A minibinder and its variants against a DOMON-like domain protein

The starting design is a 91-residue minibinder that lays a strand and a helix against its target, a DOMON-like domain-containing protein from Pseudomonadota. All structures and changes in binding described here are computed predictions, not measurements.

Target: MQAFVLQPHPDTRDTPVKAISVTFSRGRDGALTLRYRIIGGIDGIRVPAARSPAQADGLWAHTCCEAFIGAAGSTAYREFNFSPSSEWAVYDFDDYRLQRDKAPGPVAAPGITSRSEGGELLLEAAIEAAALPAGNLLQLGLSAVIETTEGALSYWALRHPSERPDFHHRDAFTLTLSQASR

Starting design: DIEYFKKKVDHDEAAKVMAEFLHELVEMLKDMDSDYVVLRRINEDGDAVLNIKVIVDGKEHLKEIIFLKSKIYTVGEVYQEFENLVKFVFN

The predicted pose of the binder on its target:
């Protein structure tokens, strides 16, 4: 099983977290499951309390796992936010931070589970195939925001192309996956 | 285009160009039972690294390609690395 390590942004000061890694799997129907593993110092992390699954805005202001997914050859992408609370958000963009002003029809809610175990915070997000961009190749930016118990935020991603944290930058979408044509 | 192949690129751009050539490999594989995963990363020395997994008919092919921070490449040299990978996958 291949694990992808998230790097703290170079501006990160002291953080209790030792490492963040992500693995993925594909379902037979093309669903994508992402498993975030936050390792070490989790007593120093503020973890959103469990709630009923629901769409919510502003999840990134607290501990939150994220995926940015676009088709190769397109400037468009979809942002997914996954809270340990089971709340989620999905936003569509036509280009870098150019959010669509019209909500599409209902988006299949990602399924989120999380738990703390053995000094780790584990979050699993299941994205249905219909919620993924169409196309033969997906480019993924994987990231996380970690809030400490003191309220400080740190930003973790596969790649940080900018001097400030910027998960929307397409150069951060460094994981490419094939998918069955739809 | 011969002039494009003479273009000089640093290690980071070489990795991006290689990743674009690898998209063509997916087109070659589209009618086959195949899977493709590529991660671009920077290693501890500042080199650009591609970690590549290609699965064709259940057979897994793993390759790591490194573009050194200290070196300037031509697009043609990057394309040669791509052709070497294609030979690796199909042989």
């Amino acid at each position: 099983m291949q694990a992808f390590v998230l790097q703290p942004h170079p501006d990160t000061r002291d953080t209790p977290v030792k490492a963040i890694s992500v693995t993925f799997s594909r379902g037979r129907d093309g669903a994508l499951t992402l498993r975030y593993r936050i390792i070490g110092g989790i007593d120093g992390i503020r973890v959103p309390a469990a709630r009923s699954p629901a769409q919510a805005d502003g999840l990134w202001a607290h501990t939150c796992c994220e995926a940015f997914i676009g088709a190769a050859g397109s400037t468009a992408y979809r942002e997914f936010n996954f809270s340990p609370s089971s709340e989620w958000a999905v936003y569509d963009f036509d280009d870098y931070r150019l959010q669509r002003d019209k909500a599409p029809g209902p988006v299949a809610a990602p399924g989120i589970t999380s738990r703390s175990e053995g000094g780790e915070l584990l979050l699993e997000a299941a994205i249905e195939a219909a919620a993924l961009p169409a196309g033969n190749l997906l480019q993924l930016g994987l990231s996380a925001v970690i809030e400490t118990t003191e309220g400080a935020l740190s930003y973790w991603a596969l790649r940080h192309p900018s001097e400030r944290p910027d998960f929307h930058h397409r150069d951060a979408f460094t994981l490419t996956l094939s998918q069955a044509s739809r | 285009d011969i002039e494009y192949f003479k273009k000089k690129v640093d290690h980071d751009e070489a990795a991006k160009v290689m990743a674009e050539f690898l998209h063509e490999l997916v087109e070659m594989l589209k009618d086959m039972d195949s899977d493709y995963v590529v991660l671009r990363r920077i290693n501890e020395d500042g080199d650009a690294v591609l970690n590549i997994k290609v699965i064709v008919d259940g057979k897994e092919h793993l390759k790591e390609i490194i573009f050194l921070k200290s070196k300037i490449y031509t697009v043609g040299e990057v394309y040669q690395e791509f052709e070497n990978l294609v030979k690796f996958v199909f042989n």

The binder's first strand pairs with the target, its Y36, V38 and R40 making backbone hydrogen bonds to target S178, T176 and T174. Between them, binder V37 and L39 reach a hydrophobic patch that includes target F4, F24, L175 and L177. On the binder's second helix, H23 and V26 cover target L137, while D12 and K16 form salt bridges with target R159 and D171. Each mutant is made from, and compared with, the working design, meaning the highest-ranked sequence so far.

The first mutant combines V26W, Y36K and K53L. V26 and Y36 both rest on target L137, Y36 also meets T176, and K53 has no stable partner. The predicted loss is large, and the binder cannot be placed reliably. Bulk or charge beside L137 may be responsible, though the edits cannot be separated.

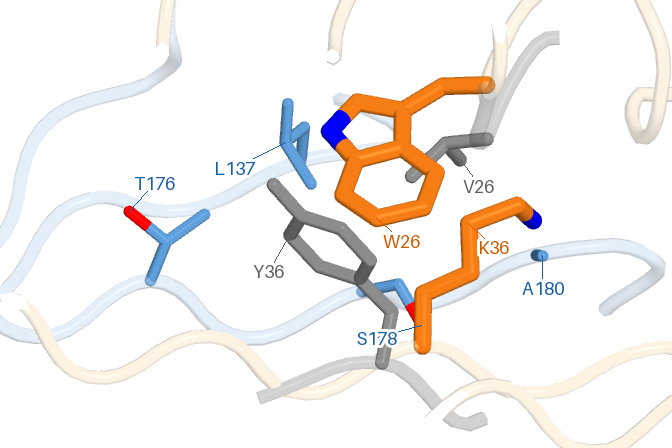
Y36K and V26W, with old side chains in gray, new ones in orange, and target L137, T176, S178 and A180 in blue. The close-ups each come from a single predicted structure, whose polar contacts are dashed; some don't hold up in repeat predictions, and the text doesn't count them.

D12R reverses the charge of the residue paired with target R159. It ranks far lower, with no dependable binding arrangement. Two arginines presumably repel where a salt bridge stood.

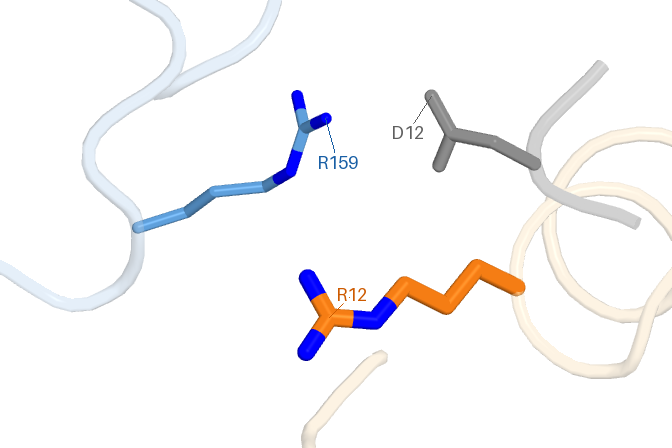
D12R beside target R159.

V38I, L39Q and R40M change consecutive strand residues. V38 and R40 bond to the backbone of target T176 and T174, and L39 sits against target F4, L158 and L175. The mutant ranks lower, and its placement is uncertain. A polar glutamine on that greasy patch is one plausible cause.

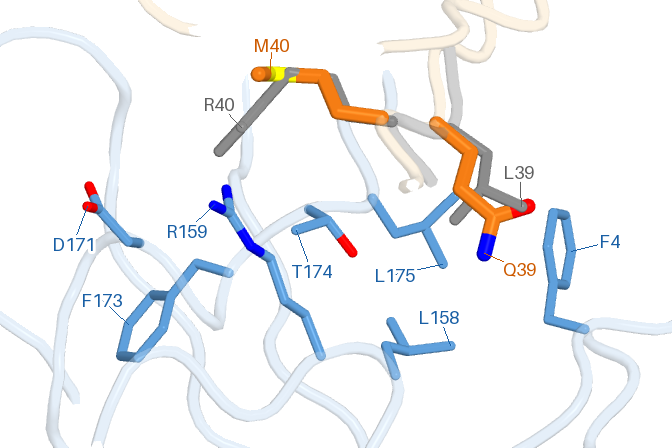
R40M and L39Q among target F4, L158, R159, T174 and L175.

R40K keeps the positive charge of a residue lying along target T174, close to R159. The result is a large predicted loss and no trustworthy model of the complex. Charge alone seems insufficient here, and arginine's reach or its flat, hydrogen-bonding tip may matter.

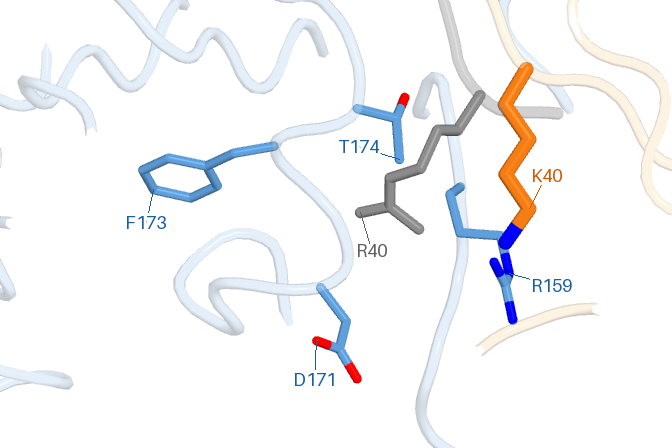
R40K overlaid on the working design's pose, with target R159, D171, F173 and T174.

V37L lengthens a side chain that meets target F24 and L177. This ranks far lower, and the binder finds no settled position. The site may be too snug for leucine, which also favors strands less than valine does.

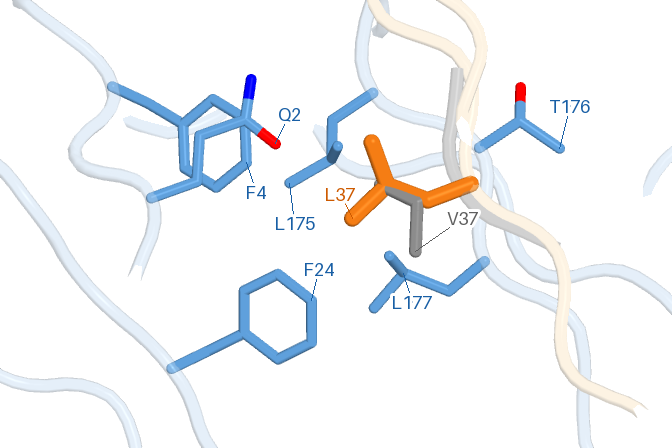
V37L with target F4, F24, L175 and L177.

V38P alters the residue whose backbone pairs with target T176. A large predicted loss follows, without a reliable docked structure. Proline lacks an amide hydrogen and distorts strands, so it probably breaks the pairing.

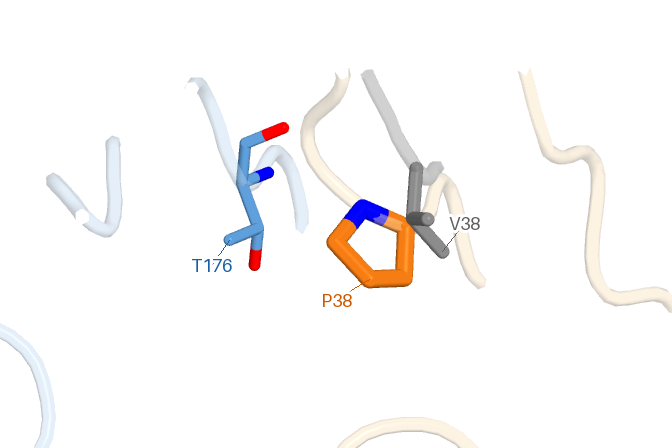
V38P overlaid on the working design's pose, beside target T176.

E27G, Y36R and V38I come together. E27 only grazes target N136, Y36 leans on target L137 and T176, and V38 pairs with T176. The mutant ranks far lower, and its contacts cannot be read with confidence. Glycine may loosen the helix, or a charge at 36 may suit the nonpolar surface poorly.

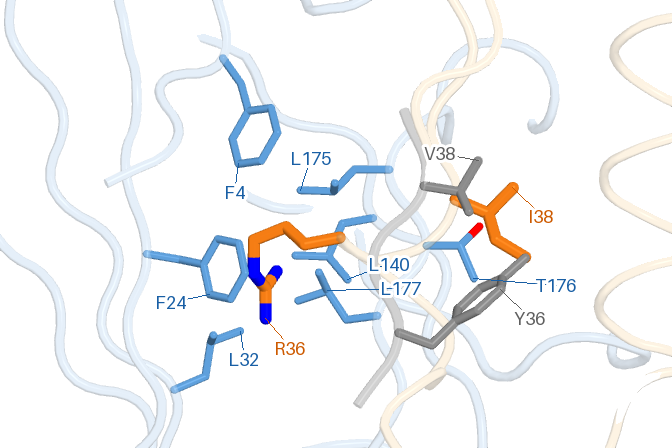
Y36R and V38I overlaid on the working design's pose, with target F4, F24, L175, T176 and L177.

Y36F removes just the hydroxyl from the ring beside target L137 and T176. It brings a large predicted gain and becomes the working design. F36 lies against target L137 and S178 and keeps the backbone bonds, while binder V26 picks up target N136 and binder L39 picks up T174. Shedding a polar group likely lets this region seat more closely.

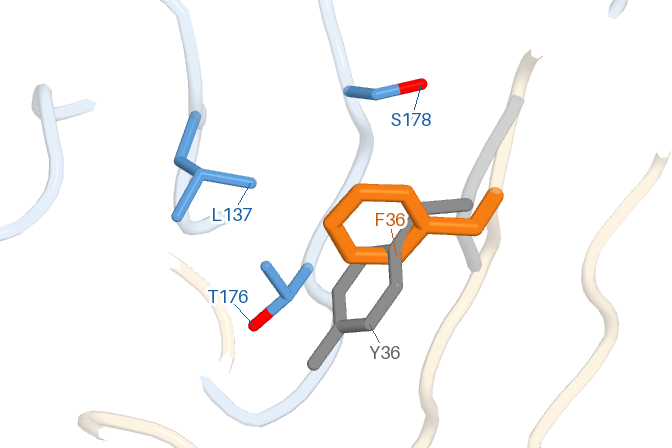
Y36F with target L137, T176 and S178.

The next mutant carries D12E, A19I and E20L, all on the helix. D12 pairs with target R159, while the other two make no lasting contact. It ranks higher, and all three edits are carried forward. E12 keeps the salt bridge, I19 reaches target T176 and L20 meets target A72. The added hydrophobic contact is a reasonable explanation, but no single edit can take the credit.

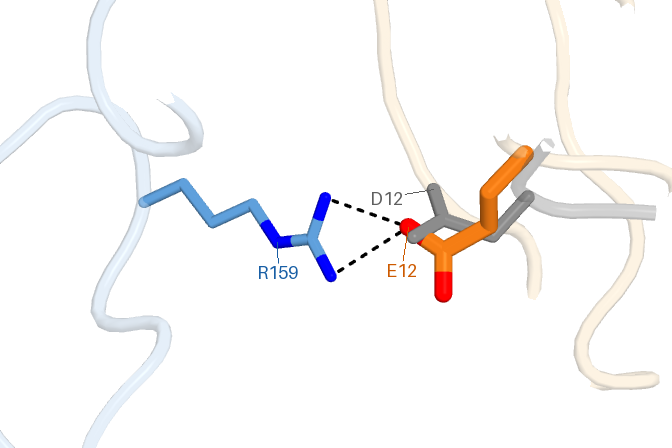
D12E beside target R159.

K16N replaces the lysine paired with target D171. The ranking hardly moves, so K16 stays. N16 has no regular partner, and binder F36 also slips off target L137. This salt bridge appears to contribute little, as is common for charge pairs exposed to water.

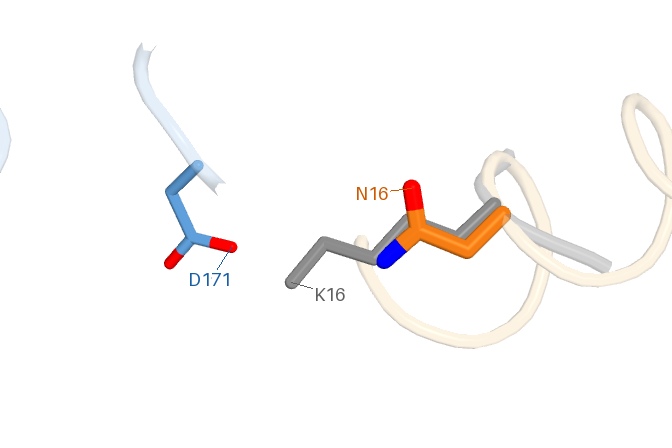
K16N beside target D171.

I19Q puts an amide where isoleucine touches target T176. The outcome is a predicted loss. Q19 does form a hydrogen bond to T176, but that probably fails to repay the lost nonpolar contact and the cost of stripping water from the amide.

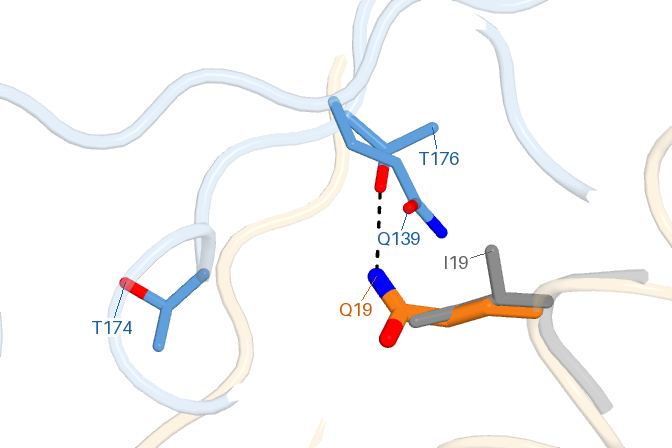
I19Q with target Q139, T174 and T176.

L22V, V37E and R40V are made at once. L22 brushes target L137, V37 nestles among target F4, F24 and L177, and R40 lies along target T174 and bonds to the backbone of D171. This mutant ranks far lower. E37 retains only F24, and V40 keeps the strand pairing but loses the D171 bond. Binder L39 gains target L158 and L175, yet the helix lets go of target A72 and D171. A carboxylate in the hydrophobic patch is a likely culprit, as is the missing arginine.

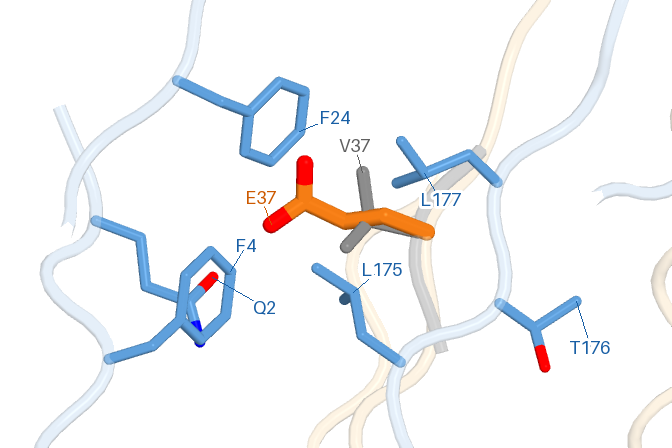
V37E with target F4, F24, L175 and L177.

H23E changes a helix residue that spans target A72 and L137. It comes out about level, and H23 is retained. E23 still touches L137 but not A72, suggesting that this position tolerates charge and that its A72 contact is dispensable.

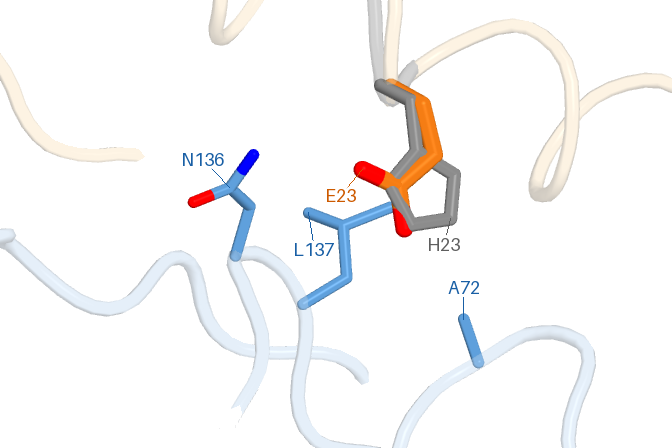
H23E with target A72, N136 and L137.

F36I swaps the ring against target L137 and S178 for a branched aliphatic side chain. This is a predicted gain, and I36 joins the working design. It keeps the backbone bonds and contact with S178 but leaves L137, and binder D35 loses its hydrogen bond to S178. These contacts do not explain the gain, though isoleucine's preference for strands might.

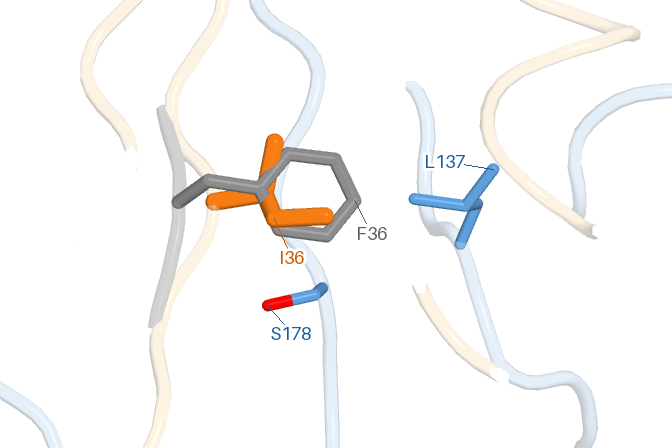
F36I with target L137 and S178.

I19V, L20A and V38G each trim a side chain. I19 now only skims target L137, Q139 and T176, L20 rests on target A72, and V38 pairs with T176. Together they give a large predicted loss. V19 touches T176 and G38 preserves the backbone pairing, but binder positions 20 and 23 both lose A72. A more flexible strand and a less firmly seated helix could each contribute.

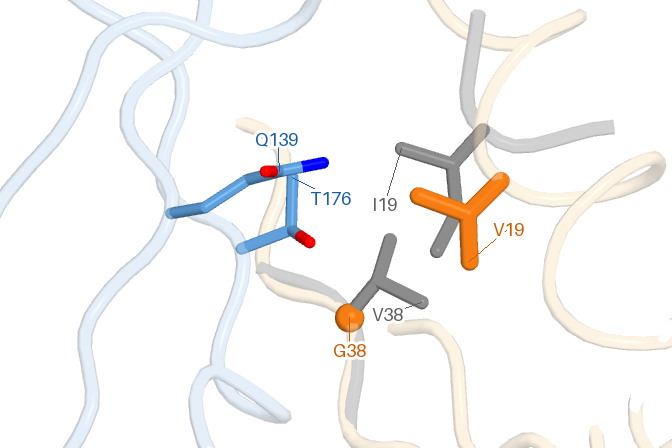
V38G and I19V with target Q139 and T176.

K53F edits the binder's second strand, where the lysine now hydrogen bonds to target Q2. The prediction is essentially unchanged, and K53 remains. F53 makes only glancing contact with Q2, so that bond seems to count for little.

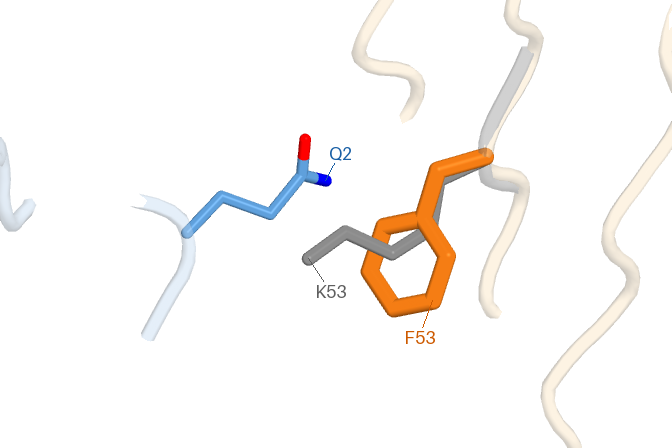
K53F beside target Q2.

Another mutant joins V26N, I36H and R40L. V26 covers target N136 and L137, I36 adjoins target S178, and R40 engages target T174 and D171. It ranks far lower. The strand pairing survives, H36 reaches L137, and binder E27 and D35 gain hydrogen bonds to N136 and S178. However, N26 scarcely meets the target, L40 loses the D171 bond, and the helix leaves target A72. The new polar contacts apparently cannot make up for those losses, though the blame cannot be pinned on one edit.

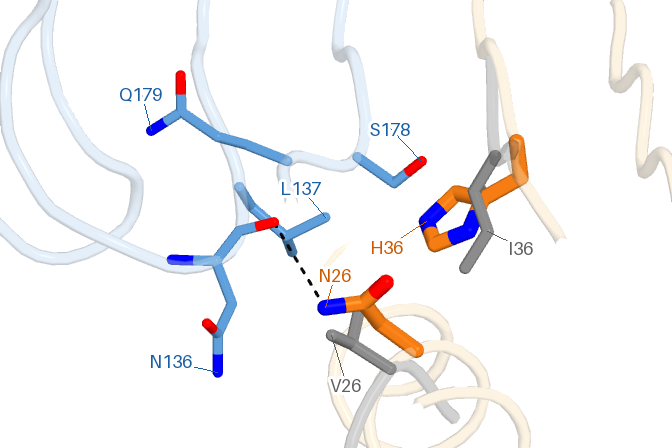
I36H and V26N with target N136, L137, S178 and Q179.

L39I moves the branch point of a side chain touching target F4 and T174. There is no real predicted gain or loss, so L39 is kept. I39 holds F4 and trades T174 for target L175, suggesting that the site accepts either hydrophobic shape.

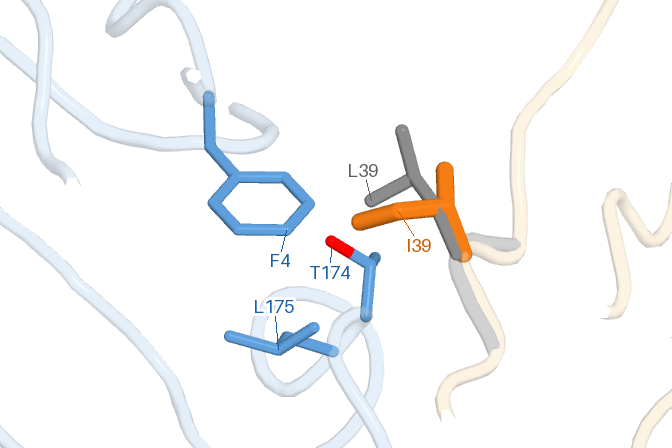
L39I with target F4, T174 and L175.

The best design overall is the one reached with F36I. It differs from the start by D12E, A19I, E20L and Y36I, and ranks far higher, with a confidently predicted interface.

Final design: DIEYFKKKVDHEEAAKVMILFLHELVEMLKDMDSDIVVLRRINEDGDAVLNIKVIVDGKEHLKEIIFLKSKIYTVGEVYQEFENLVKFVFN

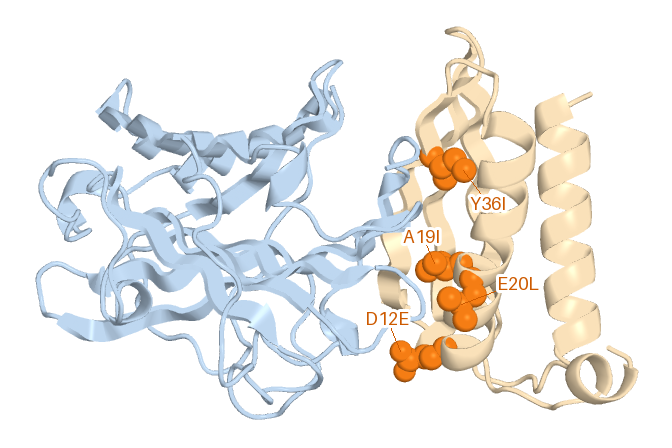
The whole final complex, with the target in pale blue, the binder in pale orange, and the side chains that differ from the start as orange spheres.

For this target, the predictions favor a binder strand whose positions 36, 38 and 40 pair with the backbone of target S178, T176 and T174. Binder position 36 does best when nonpolar, with isoleucine ahead of phenylalanine and phenylalanine well ahead of tyrosine. Facing the patch around target F4 and F24, position 37 favors a compact valine, while 39 takes leucine or isoleucine. Valine at 38 and arginine at 40 are worth keeping, since every mutant that replaces either ranks lower, although only proline at 38 and lysine at 40 are tested alone.

On the binder's helix, the predictions favor an acid at 12 opposite target R159 and a hydrophobic side chain at 19. Combined edits suggest the same hydrophobic preference at 20 and 26, over target A72 and L137. Binder positions 16, 23 and 53 each tolerate the substitution tested alone. The things to avoid are a positive charge at 12, proline in the pairing strand, extra length at 37 and, on the less direct evidence of combined edits, glycine at 38 or polar and charged side chains at 36, 37 and 39.